A nanobody against glycine cleavage system H protein 1

How does a binder grip a surface where acidic side chains, small polar groups and hydrophobic patches lie side by side? It has to shield the greasy parts from water while finding partners for the polar groups it buries. That is the problem posed by this site on glycine cleavage system H protein 1 of Pseudomonas aeruginosa, and our binder is a 113-residue nanobody. All structures and effects on binding here are computed estimates, untested by experiment.

Target: MSKLRFTTDHEWLRQDDDGLLTVGITAYAQDALGDVVFVQLPELGEHAAGSEVAVLESVKAASNILMPLDGEVVAINDALPDAPELVNQDPLGEAWFFRFRPADAGAWEKLLDQAAYDRLLNANADA

Starting nanobody: QVQLVESGGGLVQPGRSLRLSCAASGYTISLRAMAWYRQAPGKQRELVASIASSGSTYYADSVKGRFTISRDNGKNTVYLQMNSLKPEDTAVYYCNVLLSAYWGQGTQVTVSS

Computed backbone of the complex, before any changes:
Amino acid sequence: MSKLRFTTDHEWLRQDDDGLLTVGITAYAQDALGDVVFVQLPELGEHAAGSEVAVLESVKAASNILMPLDGEVVAINDALPDAPELVNQDPLGEAWFFRFRPADAGAWEKLLDQAAYDRLLNANADA
Amino acid sequence: QVQLVESGGGLVQPGRSLRLSCAASGYTISLRAMAWYRQAPGKQRELVASIASSGSTYYADSVKGRFTISRDNGKNTVYLQMNSLKPEDTAVYYCNVLLSAYWGQGTQVTVSS
Repeated sequence: MSKLRFTTDHEWLRQDDDGLLTVGITAYAQDALGDVVFVQLPELGEHAAGSEVAVLESVKAASNILMPLDGEVVAINDALPDAPELVNQDPLGEAWFFRFRPADAGAWEKLLDQAAYDRLLNANADA
Repeated sequence: QVQLVESGGGLVQPGRSLRLSCAASGYTISLRAMAWYRQAPGKQRELVASIASSGSTYYADSVKGRFTISRDNGKNTVYLQMNSLKPEDTAVYYCNVLLSAYWGQGTQVTVSS
């Protein structure tokens, strides 16, 4: 199983070849959002951490996806705008959003590992 | 540390109004969608209303026309104006940054004659 890291905004990141990171949203996030009907993906090029890079809309909500780290978006998943339901069906696989080259490779180490993310989810559920 | 703090709940009679507030600290809400959820005893937590960073709003059918979500980005706060309250609105109300792990501890709203 490939190593994943996470943000507190329910994004997953996967390390790929050549220092690229692939980004999507977690199974928890797609469940909380509900049936996705629209996906807008980022423009290629440089994006600052915290900037808006995607829009997700469901039948009951619309929200932005923020850039998780400073970096350069080099690829987007062109299938998602045509088939937004993939976000619900396969959030960790086919519904990857974009790939980017992080400006600081060391920023990866500061992301949540799986255990830390699971603790975050369990703390919310126990409330 | 990130905190979301709900306030404004209470015990009211049917037909009355309440205004809930959710003040955020340690997290800037201006670029995020915000939501109010509620959970009645023995029921699943349900989305009541959401407001996108653009200002676009969504309401559950059970509250549409009675509740209004709004935001004040300058105060880093989101509001829920609840008019014409009914006993079935009785629940703990939580605010949440949509697609984020941050939740408040909730504020109790009880609507009873």

Numbering runs sequentially along each chain and follows no antibody scheme. Each mutant is compared with the template, the best design up to that point, and every swap is in the nanobody.

1. Problem: Would the L31T/S53D/L98F mutant outcompete the starting template for the target? Solution: Yes, it is predicted to, and it becomes the template. In CDR3, Leu98 touches the target's Ser63, whereas the broader Phe98 also reaches Leu33 and Ala61. Thr31 in CDR1 and Asp53 in CDR2 keep their predecessors' hydrogen bonds to the target's Asn64, though Asp53 brings negative charge close to its Glu52. Extra hydrophobic burial may outweigh that repulsion, but no swap is tested alone.

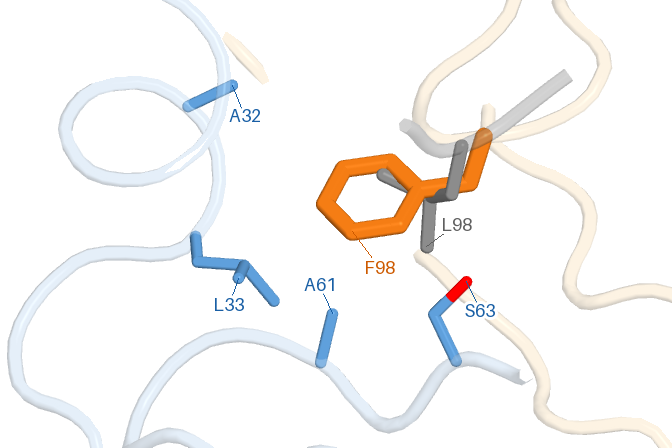
L98F beside the target's Ala32, Leu33, Ala61 and Ser63, with the old side chain gray, the new one orange and target residues blue. Only one of the repeated predictions is pictured each time, with dashes for its possible hydrogen bonds; the discussion ignores those that don't recur across predictions.

2. Problem: Is binding better after T31N/R32N, or not? Solution: Not; it is predicted to be far worse. In the template's CDR1, the Thr31 backbone bonds to the target's Asn64, while Arg32 forms a salt bridge with Asp9 and lies against Leu66. The mutant has no reliable modelled position. Asparagine lacks arginine's reach and charge, a plausible cause, although either swap could contribute.

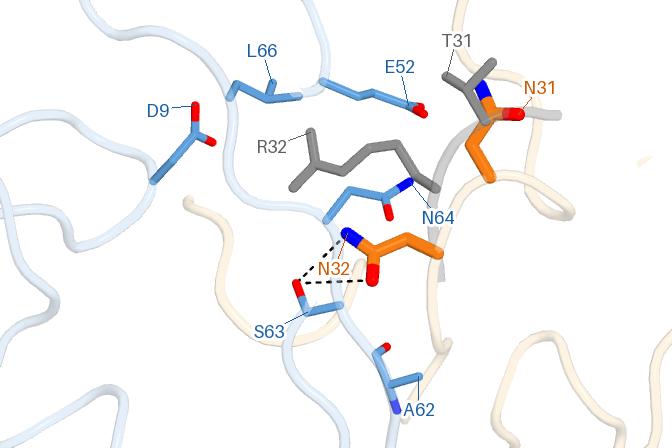
T31N/R32N with the target's Asp9, Glu52, Asn64 and Leu66.

3. Problem: Is the T31R mutant better, worse or the same as the template at binding the target? Solution: Better, by prediction, and Arg31 is carried forward. Its backbone makes the same hydrogen bond to the target's Asn64 that Thr31 does, so the contacts do not explain the gain. A positive charge may suit the neighborhood of the target's Glu52, but no salt bridge appears.

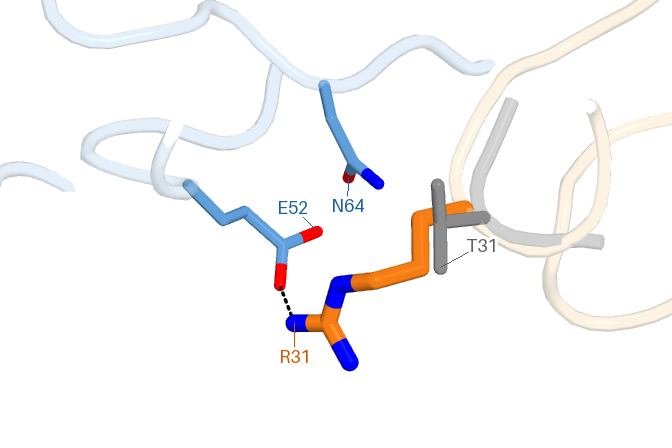
T31R with the target's Glu52 and Asn64.

4. Problem: Suppose R32K/D53N were present. Would the nanobody become a poorer binder? Solution: No, a better one in the model, and this is our new template. Lys32 gives up arginine's salt bridge to the target's Asp9, bonds to the Asn64 backbone and stays against Leu66. Neutral Asn53 replaces repulsion from the target's Glu52 with a hydrogen bond and rests on Asn64.

The neighbors adjust too. The nanobody's Ala33 trades contact with the target's Ser63 for a backbone bond to Asn64, Arg31 meets Leu66, Leu99 meets Ser63, and framework Tyr94 loses its bond to Ala127. Charge relief and better hydrogen bonding probably both help, but the credit belongs to the pair.

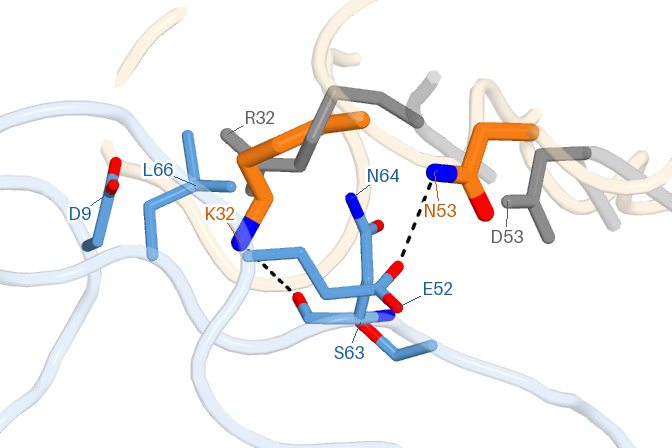
R32K/D53N with the target's Asp9, Glu52, Asn64 and Leu66.

5. Problem: What happens to binding if we go with Y27L/Y58W/L99N? Solution: Predicted binding gets much weaker. In the template, Tyr27 of CDR1 only grazes the target's Leu66, Tyr58 of CDR2 covers Lys60, Ala61 and Ala62, and Leu99 of CDR3 nestles against Ala29, Leu33 and Ser63. The mutant cannot be placed with confidence. A polar amide in that largely hydrophobic niche is one suspect, and the bulkier tryptophan is another.

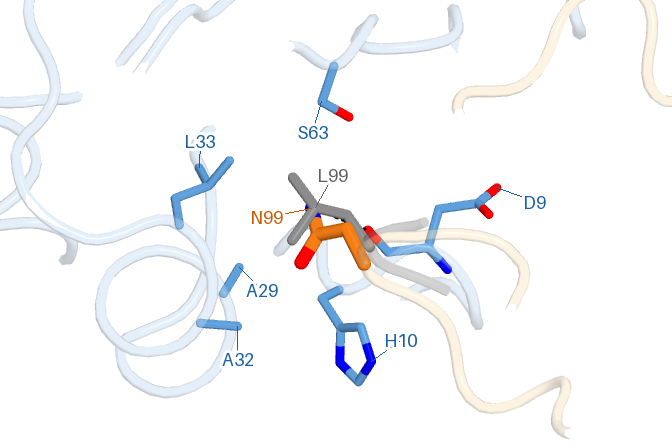
L99N with the target's Ala29, Leu33 and Ser63.

6. Problem: Would the S50D/Y58I/A101R mutant outcompete the template? Solution: No, it is expected to lose badly, and its placement is uncertain. The template's Ser50, in CDR2, brushes the target's Lys60 and Ala61, beside the stretch that Tyr58 covers. Ala101, in CDR3, bonds backbone to backbone with the target's Thr8 and touches Leu120. Losing a flat ring while putting charges at two small positions offers several possible causes, which we cannot separate.

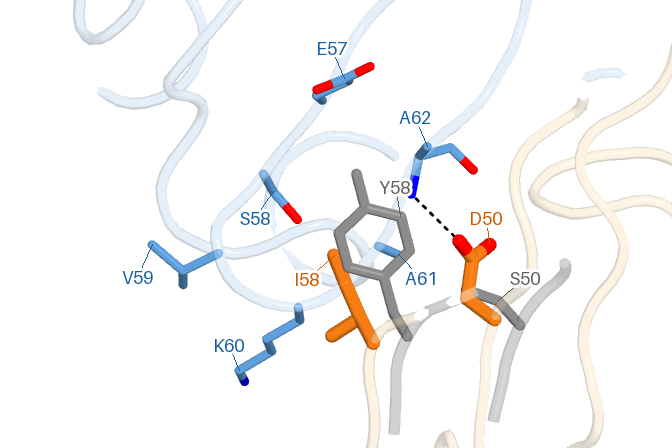
S50D/Y58I with the target's Val59, Lys60, Ala61 and Ala62.

7. Problem: Is binding better after R31F, or not? Solution: Not; the computed result is far worse. Arg31 bonds through its backbone to the target's Asn64 and leans on Leu66, but Phe31 hardly reaches either. The nanobody's Ala33 and Asn53 also lose contacts with Asn64, while Tyr94 regains its bond to the target's Ala127. Leucine, threonine and arginine all allow the backbone bond at 31, so the rigid ring may be displacing the loop.

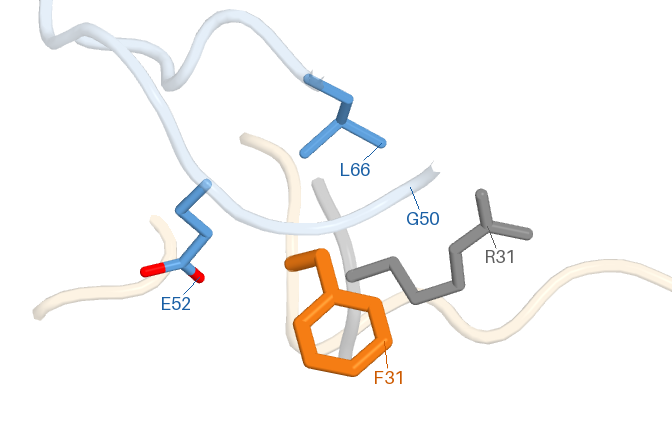
R31F with the target's Gly50, Glu52 and Leu66.

8. Problem: Does K32S leave binding better, worse or the same? Solution: Much worse, the prediction says, and no dependable complex emerges. Lys32 bonds to the backbone of the target's Asn64 and lies along Leu66, and serine is probably too short to do both. Since arginine also serves here, this CDR1 position seems to favor a long, positively charged side chain.

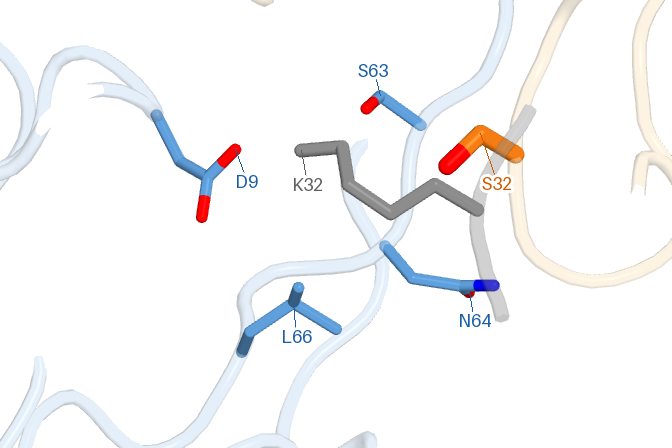
K32S with the target's Asp9, Ser63, Asn64 and Leu66.

9. Problem: Suppose S50E/L99F were present. Would this be a poorer binder? Solution: Yes, it is predicted to be far poorer, with no settled position on the target. Glutamate adds length and charge where Ser50 only skims the target's Lys60 and Ala61. Phenylalanine stays hydrophobic but may overfill the space Leu99 occupies by the target's Ala29, Leu33 and Ser63. Either could be responsible.

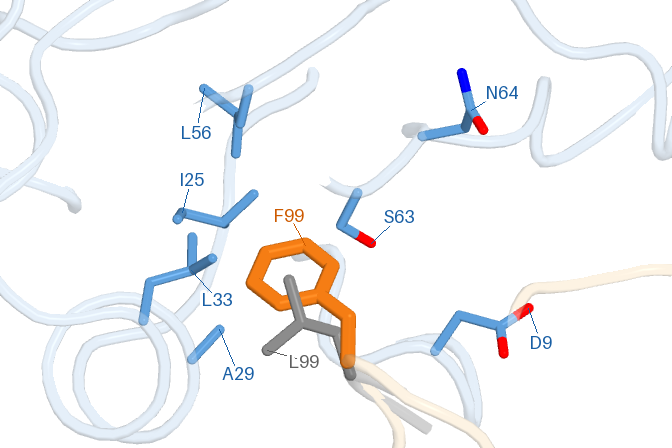
L99F with the target's Ala29, Leu33, Ser63 and Asn64.

10. Problem: What happens if we go with S50A/F98P/S100M? Solution: Modelled binding weakens sharply, and the docking becomes unreliable. Ser50 makes little contact, but Phe98 covers the target's Leu33, Ala61 and Ser63, and its CDR3 neighbor Ser100 touches Asp9 and bonds through its backbone to His10. Proline removes the aromatic surface and constrains the loop, while methionine adds bulk. Those seem likelier causes than the alanine, though none is isolated.

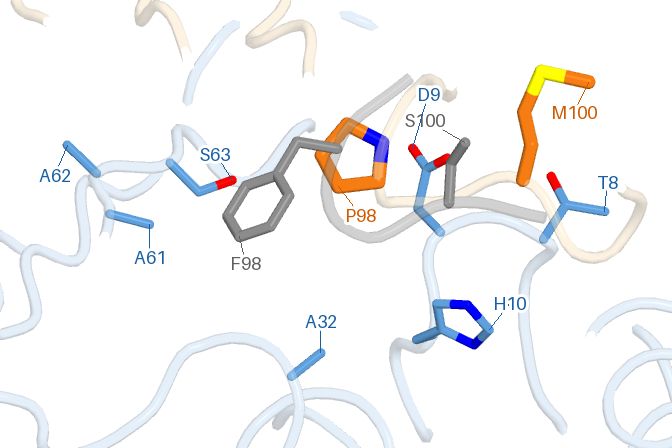
F98P/S100M laid onto the template's pose, with the target's Asp9, His10, Ala61 and Ser63.

11. Problem: Would the L99I mutant outcompete the template? Solution: No, it is predicted to lose by a wide margin. Leu99 fits against the target's Ala29, Leu33 and Ser63, yet with its isomer the model finds no convincing arrangement. Isoleucine is similarly hydrophobic but branches closer to the backbone. We can infer that shape matters here, beyond greasiness alone.

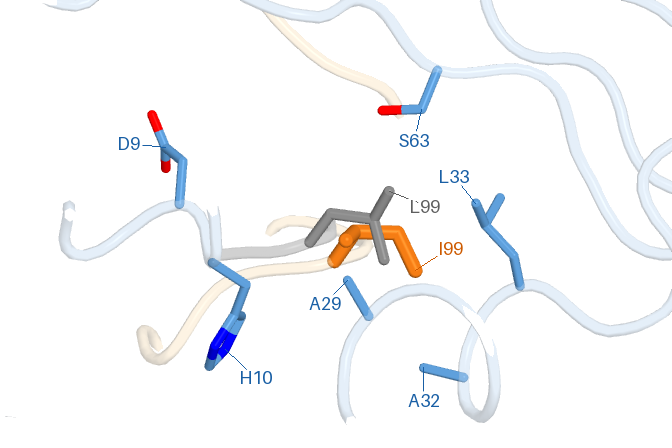
L99I with the target's Ala29, Ala32, Leu33 and Ser63.

12. Problem: Is binding better after S50H/L99F, or not? Solution: Not; it is expected to be far worse, and the complex is again poorly defined. Rings replace both Ser50, at the edge of the target's Lys60 and Ala61, and Leu99, beside its Ala29 and Leu33. Phe99 has now fared badly with two different partners, which suggests crowding at 99 without clearing the histidine.

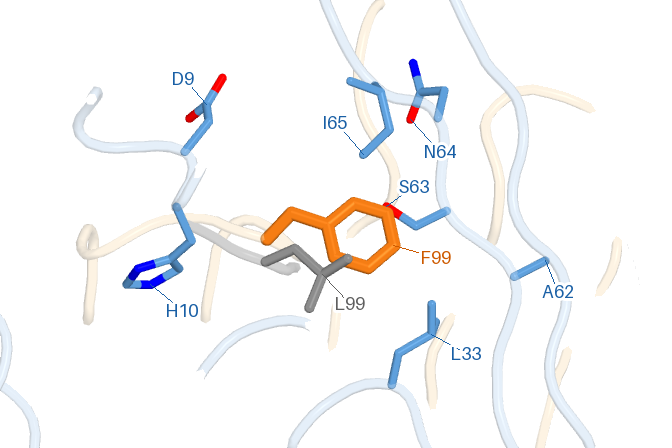
L99F laid onto the template's pose, with the target's His10, Leu33, Ser63 and Asn64.

13. Problem: Is the Y58N mutant better, worse or the same as the template? Solution: Far worse, as computed. Tyr58 spans the target's Lys60, Ala61 and Ala62, whereas Asn58 reaches only Lys60. The nanobody's Lys32 and Ala33 lose their hydrogen bonds to the target's Asn64, and Asn53 loses its bond to Glu52. Lys32 gains a salt bridge to the target's Asp9, which evidently does not compensate. The ring seems to steady the interface well beyond its own contacts.

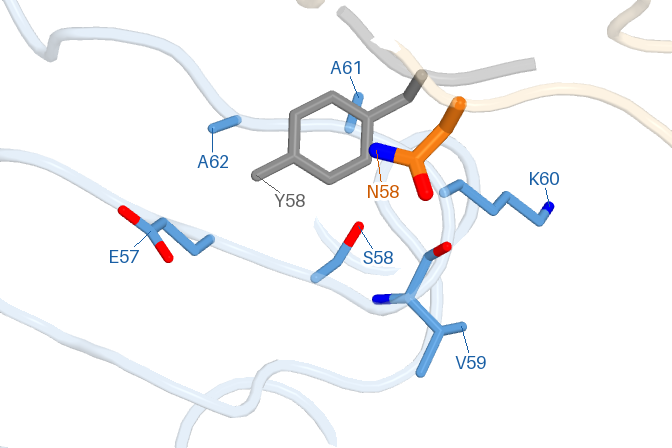
Y58N with the target's Val59, Lys60, Ala61 and Ala62.

14. Problem: Suppose Y27R/Y102L were present. Would binding be poorer? Solution: Yes, much poorer by prediction, with no trustworthy binding geometry. Tyr102, at the end of CDR3, hydrogen-bonds to the target's Thr8, and leucine's side chain has no polar group to offer. Tyr27 scarcely meets the target's Leu66 but might support the shape of CDR1. Either loss could matter.

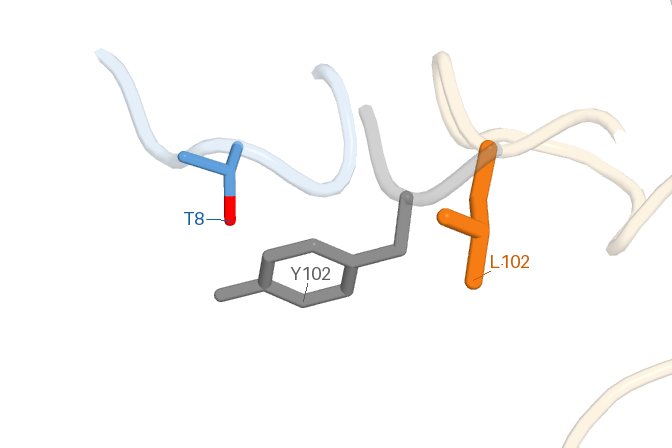
Y102L with the target's Thr8.

15. Problem: What happens to binding if we go with A101V? Solution: It is predicted to improve, and Val101 joins the template. Valine keeps alanine's backbone pairing with the target's Thr8 and its contacts with Thr8 and Leu120, and adds a backbone hydrogen bond to Asn124. Next door, Tyr102 settles against the target's Thr8 while Ser100 slips away from Asp9. A little more hydrophobic bulk appears to seat CDR3 better against the target's C-terminal helix.

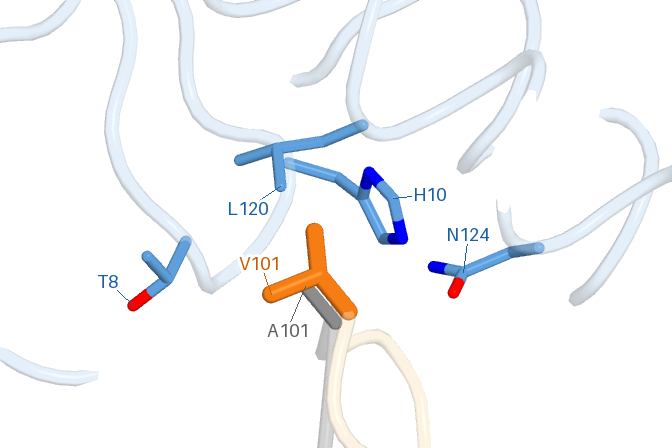
A101V with the target's Thr8, His10, Leu120 and Asn124.

16. Problem: Would the Y27V/F98M/V101F mutant outcompete the template? Solution: No, it is expected to fall far behind, and its orientation is in doubt. Phe101 may be too large for valine's place among the target's Thr8, Leu120 and Asn124. Flexible Met98 gives up the flat face that covers the target's Leu33, Ala61 and Ser63, and Val27 removes the ring near its Leu66. The blame cannot be divided.

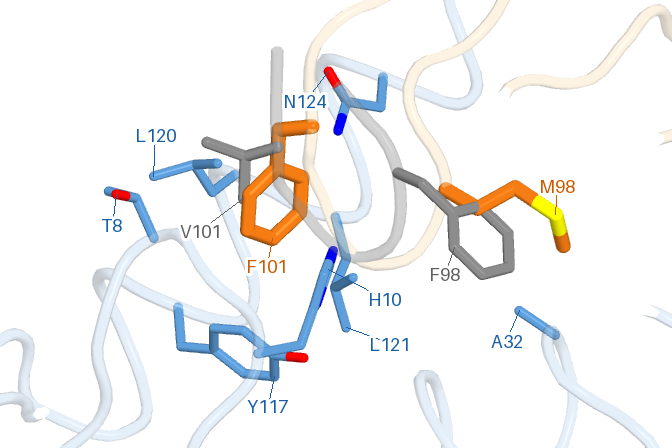
F98M/V101F with the target's Thr8, Ala32, Leu120 and Asn124.

17. Problem: Is binding better after S50T/F98L/L99P, or not? Solution: Not; the prediction is far worse, without a credible docked structure. Thr50 adds a methyl group near the target's Lys60 and Ala61, and Leu98 restores the smaller starting residue. Pro99 replaces the leucine resting on the target's Ala29 and Ser63 and restricts the CDR3 backbone. Since the starting design docks with Leu98, proline is the stronger suspect, though it is not tested alone.

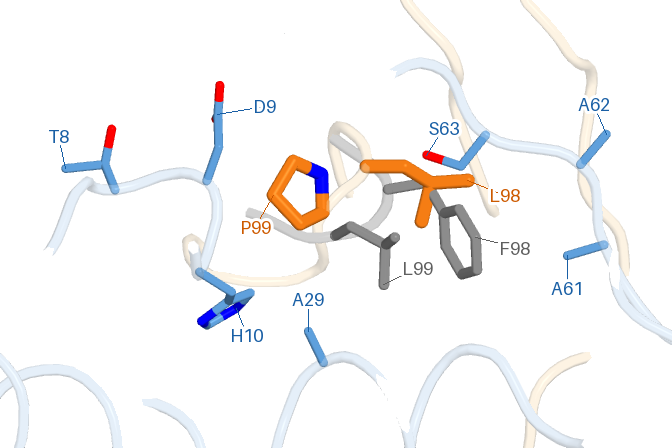
F98L/L99P laid onto the template's pose, with the target's Ala29, Ala61, Ala62 and Ser63.

The best design overall is mutant 15, which differs from the start by L31R/R32K/S53N/L98F/A101V. It is predicted to bind far better than the starting nanobody, and its interface is modelled with confidence.

Final nanobody: QVQLVESGGGLVQPGRSLRLSCAASGYTISRKAMAWYRQAPGKQRELVASIANSGSTYYADSVKGRFTISRDNGKNTVYLQMNSLKPEDTAVYYCNVFLSVYWGQGTQVTVSS

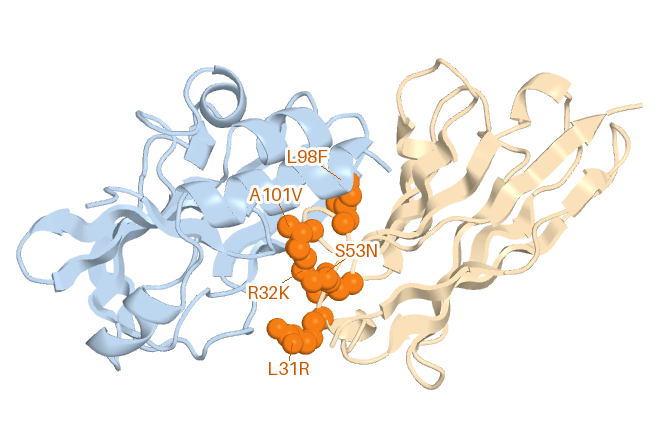
The whole final complex, with the target pale blue, the nanobody pale orange and the side chains that differ from the start as orange spheres.

So what does this target want from a binder? Around its Glu52, Asn64 and Leu66, the predictions favor long, basic side chains at nanobody positions 31 and 32, backbone hydrogen bonds from 31 and 33, and a neutral hydrogen-bonding residue at 53. Over the target's Lys60 to Ala62 they favor tyrosine at 58, and on the patch formed by Ala29, Leu33, Ala61 and Ser63, phenylalanine at 98 followed by leucine at 99. Toward the target's Thr8, His10, Leu120 and Asn124, they favor a compact valine at 101, with Ser100 and Tyr102 keeping their hydrogen bonds.

The clearest things to avoid, each predicted to be harmful alone, are phenylalanine at 31, serine at 32, asparagine at 58 and isoleucine at 99. Proline in CDR3, large residues at 101 and swaps at 27 or 50 fare poorly only in combinations, so those warnings are less certain.